Nanobody design against 2-C-methyl-D-erythritol 4-phosphate cytidylyltransferase

The target is 2-C-methyl-D-erythritol 4-phosphate cytidylyltransferase from Chlamydiia: MKIISLILLAGGKGTRMGSEIPKVFLSLKKRAIILHSFELFSSMKEIDEIVVVCPKSYHSYFPSGTRFANPGKERQDSVENGFKKTTGDIILIHDGARPFITKEDVLKLLHEGIPTGAATLGSPIKNTIKQVDQNSLVEKTLDRSLLYEMYTPQLLKRELLEKGLAAAKEQKLTDDVALAELIGHPVKIVTGSSHNIKITHPIDLKLAEIL

The starting nanobody, numbered sequentially rather than by an antibody scheme: QVQLQESGGGLVQAGGSLRLSCAASGSTSGFWIAGWYRQAPGKEREFVAGIFWGGRTDYADSVKGRFTISRDNAKNTVYLQMNSLKPEDTAVYYCAVTQDFRVGLDVSEEEDYDYWGQGTQVTVSS

Predicted structure:
């Protein structure tokens, strides 16, 4: 009987797509990018509430009755603003720029992640990864078999998210489950589809139209 | 109060096509979900197709590939394009909607719809 809340992040003022509006409101297959995942999560009986973190000027992209929170300065401030609007025991945090999340992967994350309290979708790295110095000279090749690319949703028990946000203060963390790492709690990787890409650059959007 | 009016039903030969329309009045913002159900004589009403506000769709297995649900939010209208019709598609077809967004609504669950049309007859002759 766990109550499950989703925090759906529209992102801040990013303009790396060459657009005056946040990238998640650009069209993909005749719908705003963020609506793809919004509707997926909204159609799941396992999800009890959704809070969309986006600027007020974009609230009209969503149906009447949608719950919102204001974005913060950094990602974790936006997560905190969304979190304050949730009541669930389990918090999912998802990037609105990842339109291809599947029900199967969300269910897998819930099944494997709820017992651990902190979990994230991820996929094994495909490409060889090099560590470099300040002059772009190779220092070493990392062991790819131990490396995963992080996706969303990411899962945290309410208590862990509370403690992590308090401990982080002004620190900038790279993802949401890093909040659990900060307070010494282990994080489980749940392998999901590598099609769960984040739309970051214009080419990503062109490729996404084919998927 | 939302009121729904179906149209486009009638008699058609097997293999033919029909397009059903469902016009809504009394709505100010469109519908979170809309769907088509059907009831053949002597049978329970069954799910045919459903569509979410943003365009996500779902279909009963018996109609996949033959039927297409769509919506025109500007006209507050939902459509069902029915191709390759079979005698077993003969039924009264009902439009259904829920206006307000709620998490967890399933287009294939009758209980999740707030408003229902009066139905339109589709008869497919062999």
């Amino acid at each position: 009987m766990k109550i499950i809340s989703l925090i759906l992040l529209a992102g801040g003022k990013g303009t790396r797509m060459g657009s005056e509006i946040p990238k998640v409101f650009l069209s993909l297959k005749k719908r705003a990018i963020i609506l793809h995942s919004f509707e997926l999560f909204s159609s799941m009986k396992e999800i009890d509430e959704i809070v969309v973190v986006c600027p007020k000027s974009y609230h009209s992209y969503f149906p009447s009755g949608t719950r919102f929170a204001n974005p913060g300065k950094e990602r974790q401030d936006s997560v905190e603003n969304g979190f304050k609007k949730t009541t669930g025991d389990i918090i999912l945090i998802h990037d609105g720029a990842r339109p291809f999340i599947t029900k199967e992967d969300v269910l897998k994350l819930l099944h494997e992640g709820i017992p651990t309290g902190a979990a994230t979708l991820g996929s094994p790295i495909k490409n060889t990864i090099k560590q470099v110095d300040q002059n772009s000279l190779v220092e070493k090749t990392l062991d790819r078999s131990l490396l995963y690319e992080m996706y969303t949703p990411q899962l945290l028990k309410r208590e862990l998210l509370e403690k992590g946000l308090a401990a982080a203060k002004e620190q900038k963390l790279t993802d949401d489950v890093a909040l659990a790492e900060l307070i010494g709690h282990p994080v489980k990787i749940v392998t999901g589809s590598s099609h769960n890409i984040k739309i970051t650059h214009p080419i990503d959007l062109k490729l996404a139209e084919i998927l | 109060q939302v009121q729904l009016q179906e149209s486009g039903g009638g008699l058609v030969q097997a293999g033919g096509s029909l397009r059903l329309s469902c016009a809504a009045s009394g709505s100010t913002s469109g519908f979170w979900i809309a769907g088509w159900y059907r009831q053949a004589p002597g049978k329970e009403r069954e799910f045919v197709a459903g569509i979410f506000w943003g365009g996500r769709t779902d279909y009963a297995d018996s109609v996949k590939g033959r039927f297409t649900i769509s919506r025109d939010n500007a006209k507050n209208t939902v459509y069902l394009q029915m191709n390759s019709l079979k005698p077993e598609d003969t039924a009264v077809y009902y439009c259904a909607v829920t206006q307000d967004f709620r998490v967890g609504l399933d287009v294939s669950e009758e209980e999740d719809y707030d408003y229902w049309g009066q139905g339109t007859q589709v008869t497919v002759s062999s």

Every structure and binding outcome here is computed, not measured.

What happens in the first round, when the binder takes two lysines, F52K in CDR2 and V103K in CDR3?

Result: Predicted affinity falls sharply, and the starting design remains the running best. Binder F52 lay against target E39 and S43, and binder V103 against target I47 and I50. The variant has no reliable pose. Burying a charge beside isoleucines is probably costly, but the two replacements cannot be judged separately.

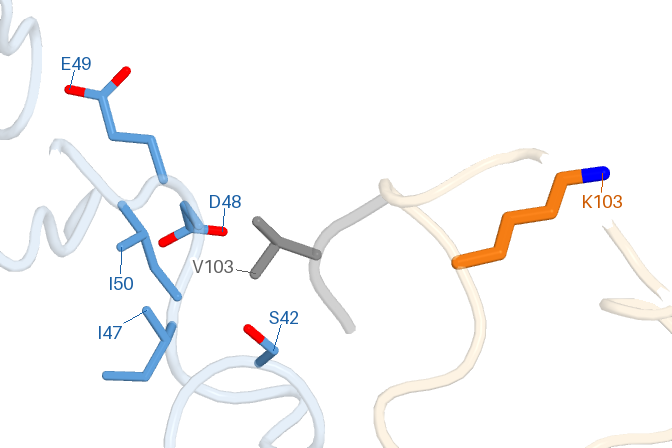
V103K overlaid on the earlier pose, with the old side chain gray, the new one orange, and target S42, I47, D48, E49 and I50 blue. In every panel, a dashed line is a polar contact in that particular model; some don't hold up in repeat predictions, and the text doesn't count them.

What about two tyrosines, F52Y in CDR2 and D100Y in CDR3?

Result: The pair is predicted to improve binding, and both enter the running best. Binder Y52 keeps an aromatic ring against target S43, though its contact with target E39 drops away for now. Binder position 100 has no consistent contact before or after. The contacts do not explain the gain, and neither replacement can be credited alone.

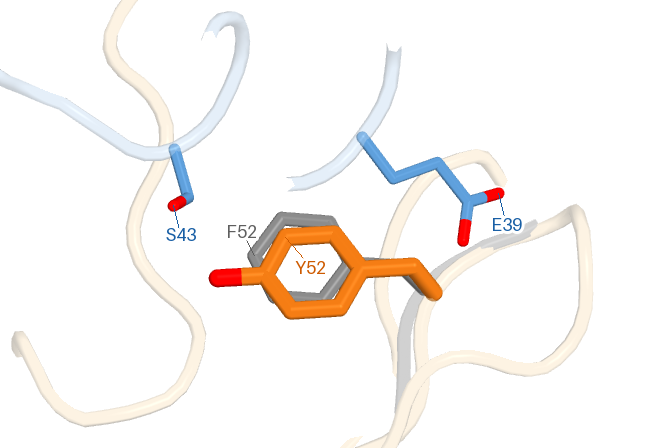
F52Y beside target E39 and S43.

How does the design respond to G54N in CDR2?

Result: It is far less likely to bind, by the model, so glycine stays. The backbone of binder G54 hydrogen-bonded to target E39, and the variant cannot be placed with confidence. Such a close approach to the target helix may leave no room for a side chain.

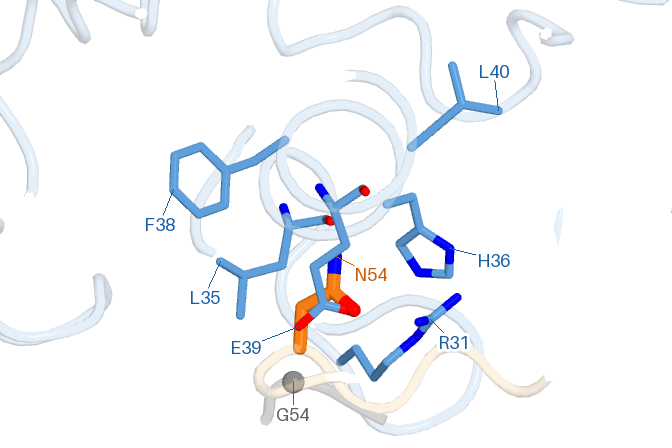
G54N overlaid on the earlier pose, near target R31, L35 and E39.

What comes of pairing W53D in CDR2 with G104T in CDR3?

Result: Predicted affinity falls steeply, and neither is kept. Binder W53 rested on target Y61, F62 and P63, while the binder's G104 backbone hydrogen-bonded to target S42 and K45. No dependable complex emerges. Aspartate likely suits that aromatic patch poorly, and branched threonine may crowd the backbone bonds; either could be responsible.

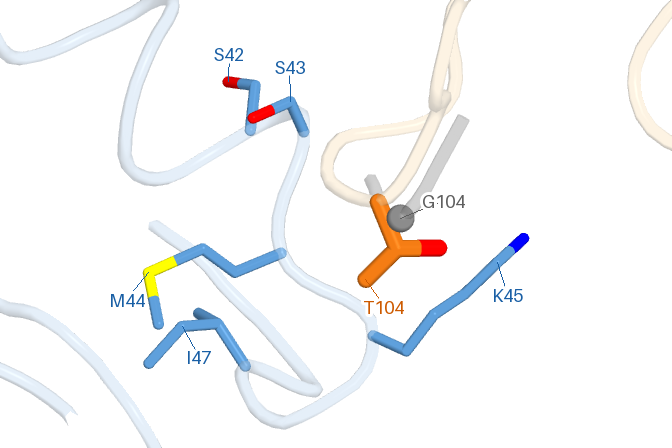
G104T overlaid on the earlier pose, near target S42, S43 and K45.

What does exchanging one aromatic for another do, with W32F in CDR1?

Result: It is predicted to impair binding severely, so tryptophan remains. Binder W32 spanned target F38, S42 and P63, whereas phenylalanine reaches only P63. The single ring appears too small to bridge the target's helix and neighbouring loop.

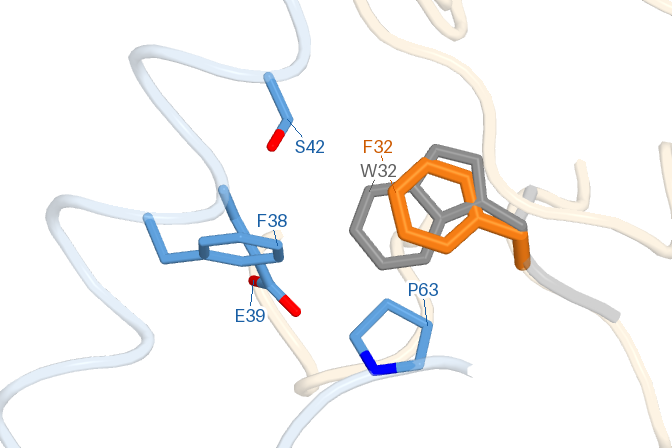
W32F with target F38, E39, S42 and P63.

How does G54Y fare in CDR2?

Result: The model finds binding much less likely, and the running best stands. Binder G54 had its backbone hydrogen bond to target E39, but the tyrosine variant finds no convincing position. Since asparagine fared similarly, the site probably needs glycine's small size or backbone freedom.

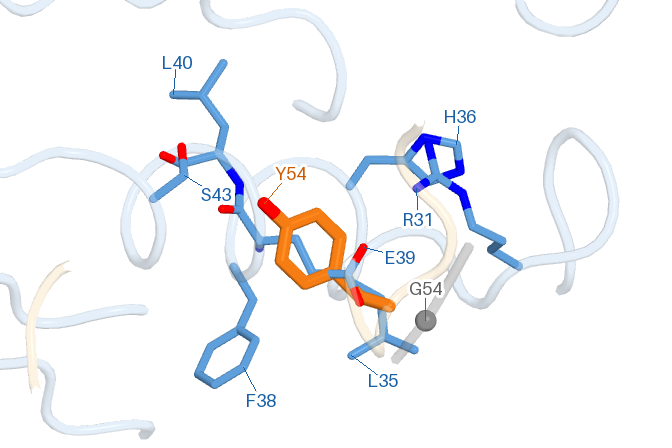
G54Y overlaid on the earlier pose, near target R31, L35, E39 and L40.

What if a round combines R56I in CDR2 with V103P in CDR3?

Result: Predicted affinity falls a long way, and both are dropped. Binder R56 leaned on target E39 and L40, with a backbone hydrogen bond to E39, and binder V103 lay along target I47 through I50. The new pose is uncertain. Isoleucine lacks arginine's reach and charge, and proline restricts the backbone, but their effects are not separated here.

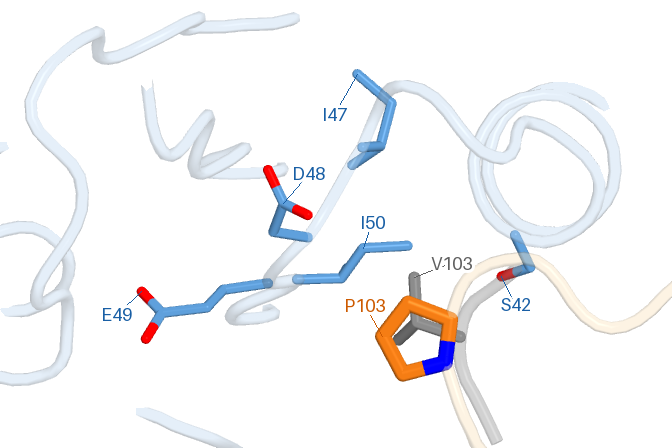
V103P with target S42 and I47 through I50.

What is the effect of G104H in CDR3?

Result: The replacement is predicted to impair binding greatly and is not retained. Binder G104 made backbone hydrogen bonds to target S42 and K45, and the variant yields no trustworthy pose. A ring probably cannot fit where the two main chains come so close.

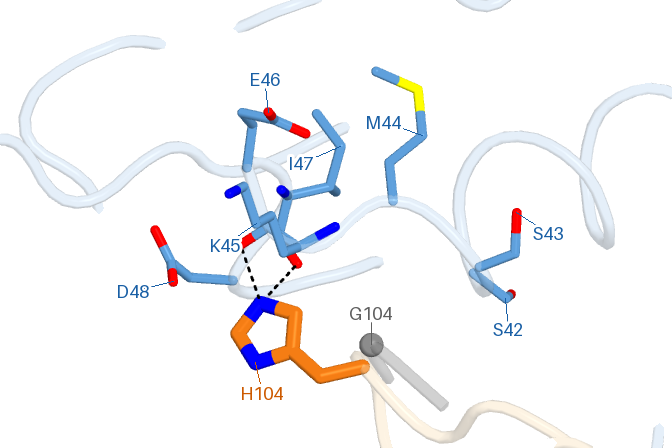
G104H beside the target stretch from S42 to D48.

How do R102H and G104N behave together in CDR3?

Result: This design is far less likely to bind, by the model, leaving the running best unchanged. Binder R102 only grazed target S42, while binder G104 supplied its backbone bonds; the variant has no clear placement. Every replacement tried at G104 accompanies a large loss, which casts suspicion on asparagine without clearing R102H.

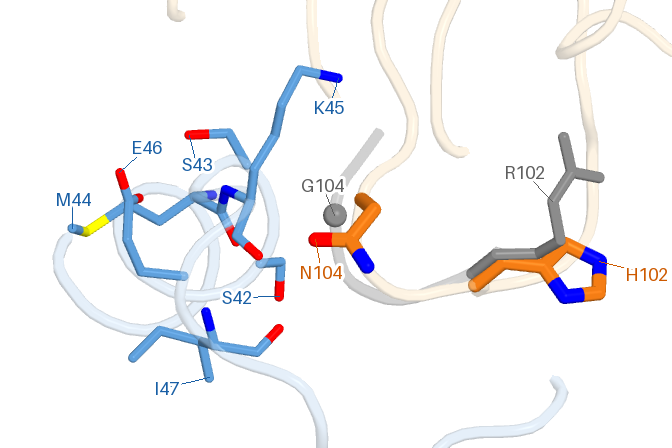
G104N and R102H beside the target stretch from S42 to I47.

What does adding a methyl group do, with G55A in CDR2?

Result: Predicted affinity falls sharply, so glycine is kept. Both residues merely brush target R31 and E39, and binder G54 even gains a backbone hydrogen bond to target R31. The contacts do not account for the loss. The loop may need a backbone shape that glycine adopts most easily.

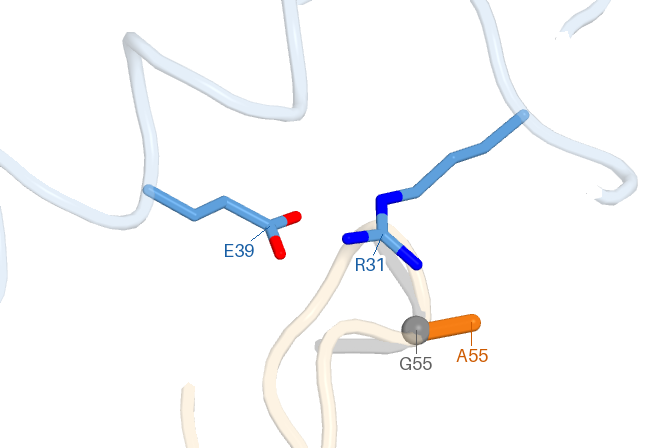
G55A with target R31 and E39.

And G55T, at the same position?

Result: It too is predicted to impair binding heavily and is set aside. Glycine's light contact with target R31 and E39 gives way to an unsettled pose. As with alanine, the cost may lie in the geometry of the turn.

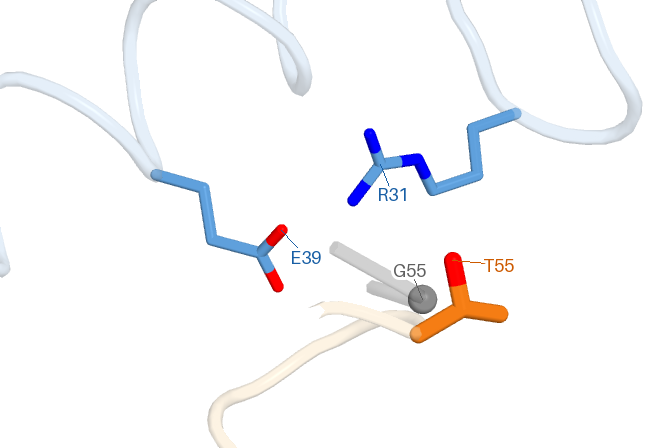
G55T with target R31 and E39.

What follows from T98I, at the base of CDR3?

Result: Predicted affinity rises, and T98I joins the running best. Neither residue steadily touches the target, yet other contacts shift. Binder W32 regains target E39, binder W53 trades packing against target Y61 for a hydrogen bond to its backbone, and the binder's G54 backbone bonds to target R31. Target K45 loses its hydrogen bond with binder G104 and its salt bridge with binder D112. Isoleucine may act indirectly, by changing how the loops sit.

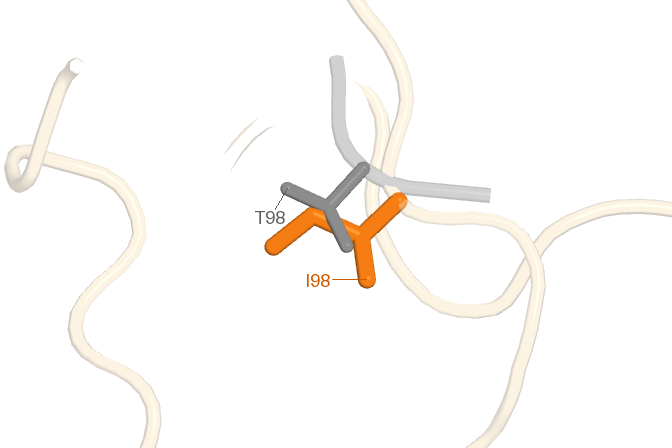
T98I, with no target residue close enough to draw.

What happens with F101A in CDR3?

Result: Binding becomes much less likely, by the model, and phenylalanine stays. Binder F101 nestled among target F38, S42, P63, G65 and T66, with a main-chain hydrogen bond to target S64. The alanine variant cannot be positioned reliably, suggesting that the ring anchors the loop.

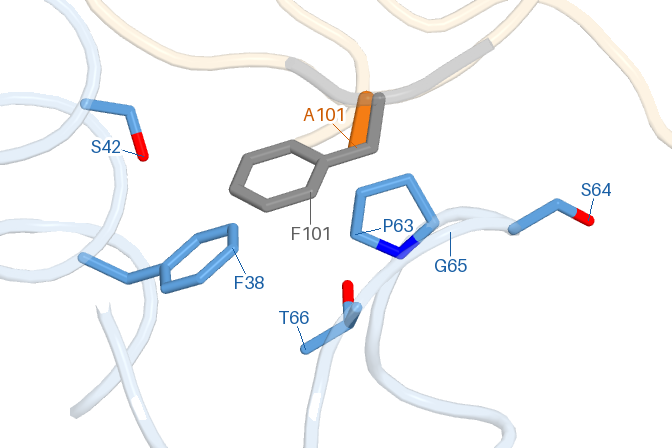
F101A with target F38, S42 and P63 through T66.

How does L105F in CDR3 turn out?

Result: It is predicted to improve binding and is carried forward. Binder L105 shared a main-chain hydrogen bond with target S42, which phenylalanine only skims. Binder Y100 now meets target S64, binder F101 exchanges target S42 for I50, and binder V103 gains target S42 while losing I47 and E49. The benefit plausibly comes from CDR3 resettling, since the new ring hardly engages the target.

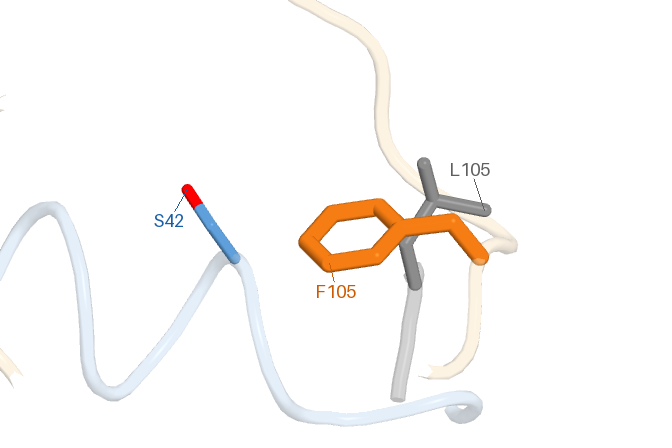
L105F beside target S42.

What does the replacement F101L do in CDR3?

Result: Predicted affinity falls steeply, and the running best keeps F101. Leucine preserves most of the ring's contacts, and the backbone bond to target S64, but misses target I50. Binder V103 shifts from target S42 back to I47 and E49, and binder G104 bonds to the target's S42 backbone. Taken with alanine, this suggests that the site needs the ring's reach and flat shape.

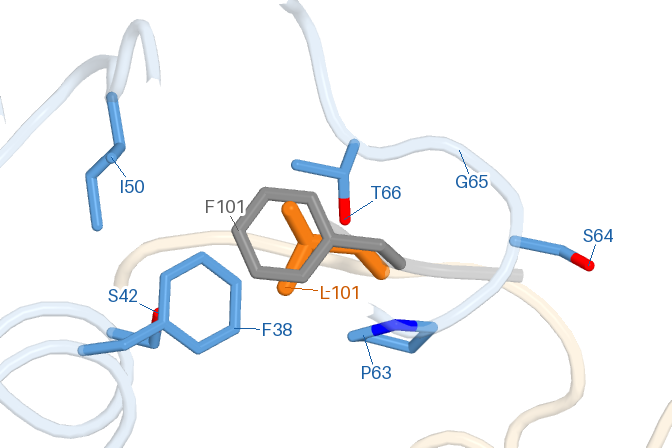
F101L with target F38, I50 and P63 through T66.

The overall best carries F52Y, T98I, D100Y and L105F, and is predicted to bind far better than the start, in a confidently modelled complex: QVQLQESGGGLVQAGGSLRLSCAASGSTSGFWIAGWYRQAPGKEREFVAGIYWGGRTDYADSVKGRFTISRDNAKNTVYLQMNSLKPEDTAVYYCAVIQYFRVGFDVSEEEDYDYWGQGTQVTVSS

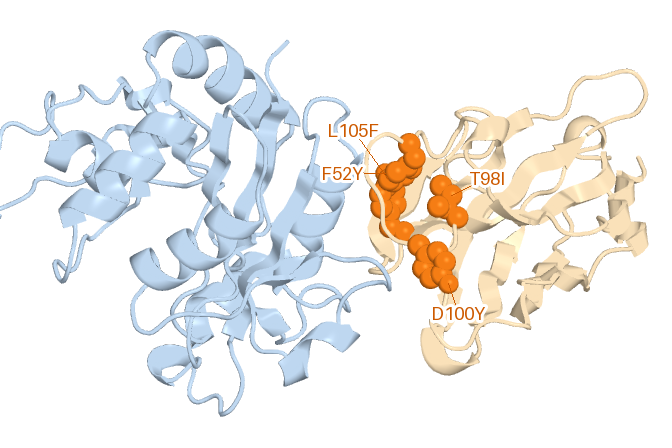
The final complex, with the target pale blue, the binder pale orange, and side chains that differ from the start as orange spheres.

What does this target want from a binder?

The predictions favor large aromatics on the surface formed by target F38 and the stretch from Y61 to T66. Binder W32 and F101 both bridge target F38 and P63, and smaller side chains serve poorly at either position. Binder W53 covers target F62 and P63, Y52 and R56 of the binder lie along the target helix around E39, and binder V103 offers a compact nonpolar group to target I50, although these positions were changed only in pairs.

The predictions also favor glycine at binder positions 54, 55 and 104, probably for close approach or loop shape, and the hydrophobic I98 and F105, which seem to help indirectly. They argue against adding side chains to those glycines, against shrinking the central aromatics and, more tentatively, against placing charges on the target's nonpolar patches.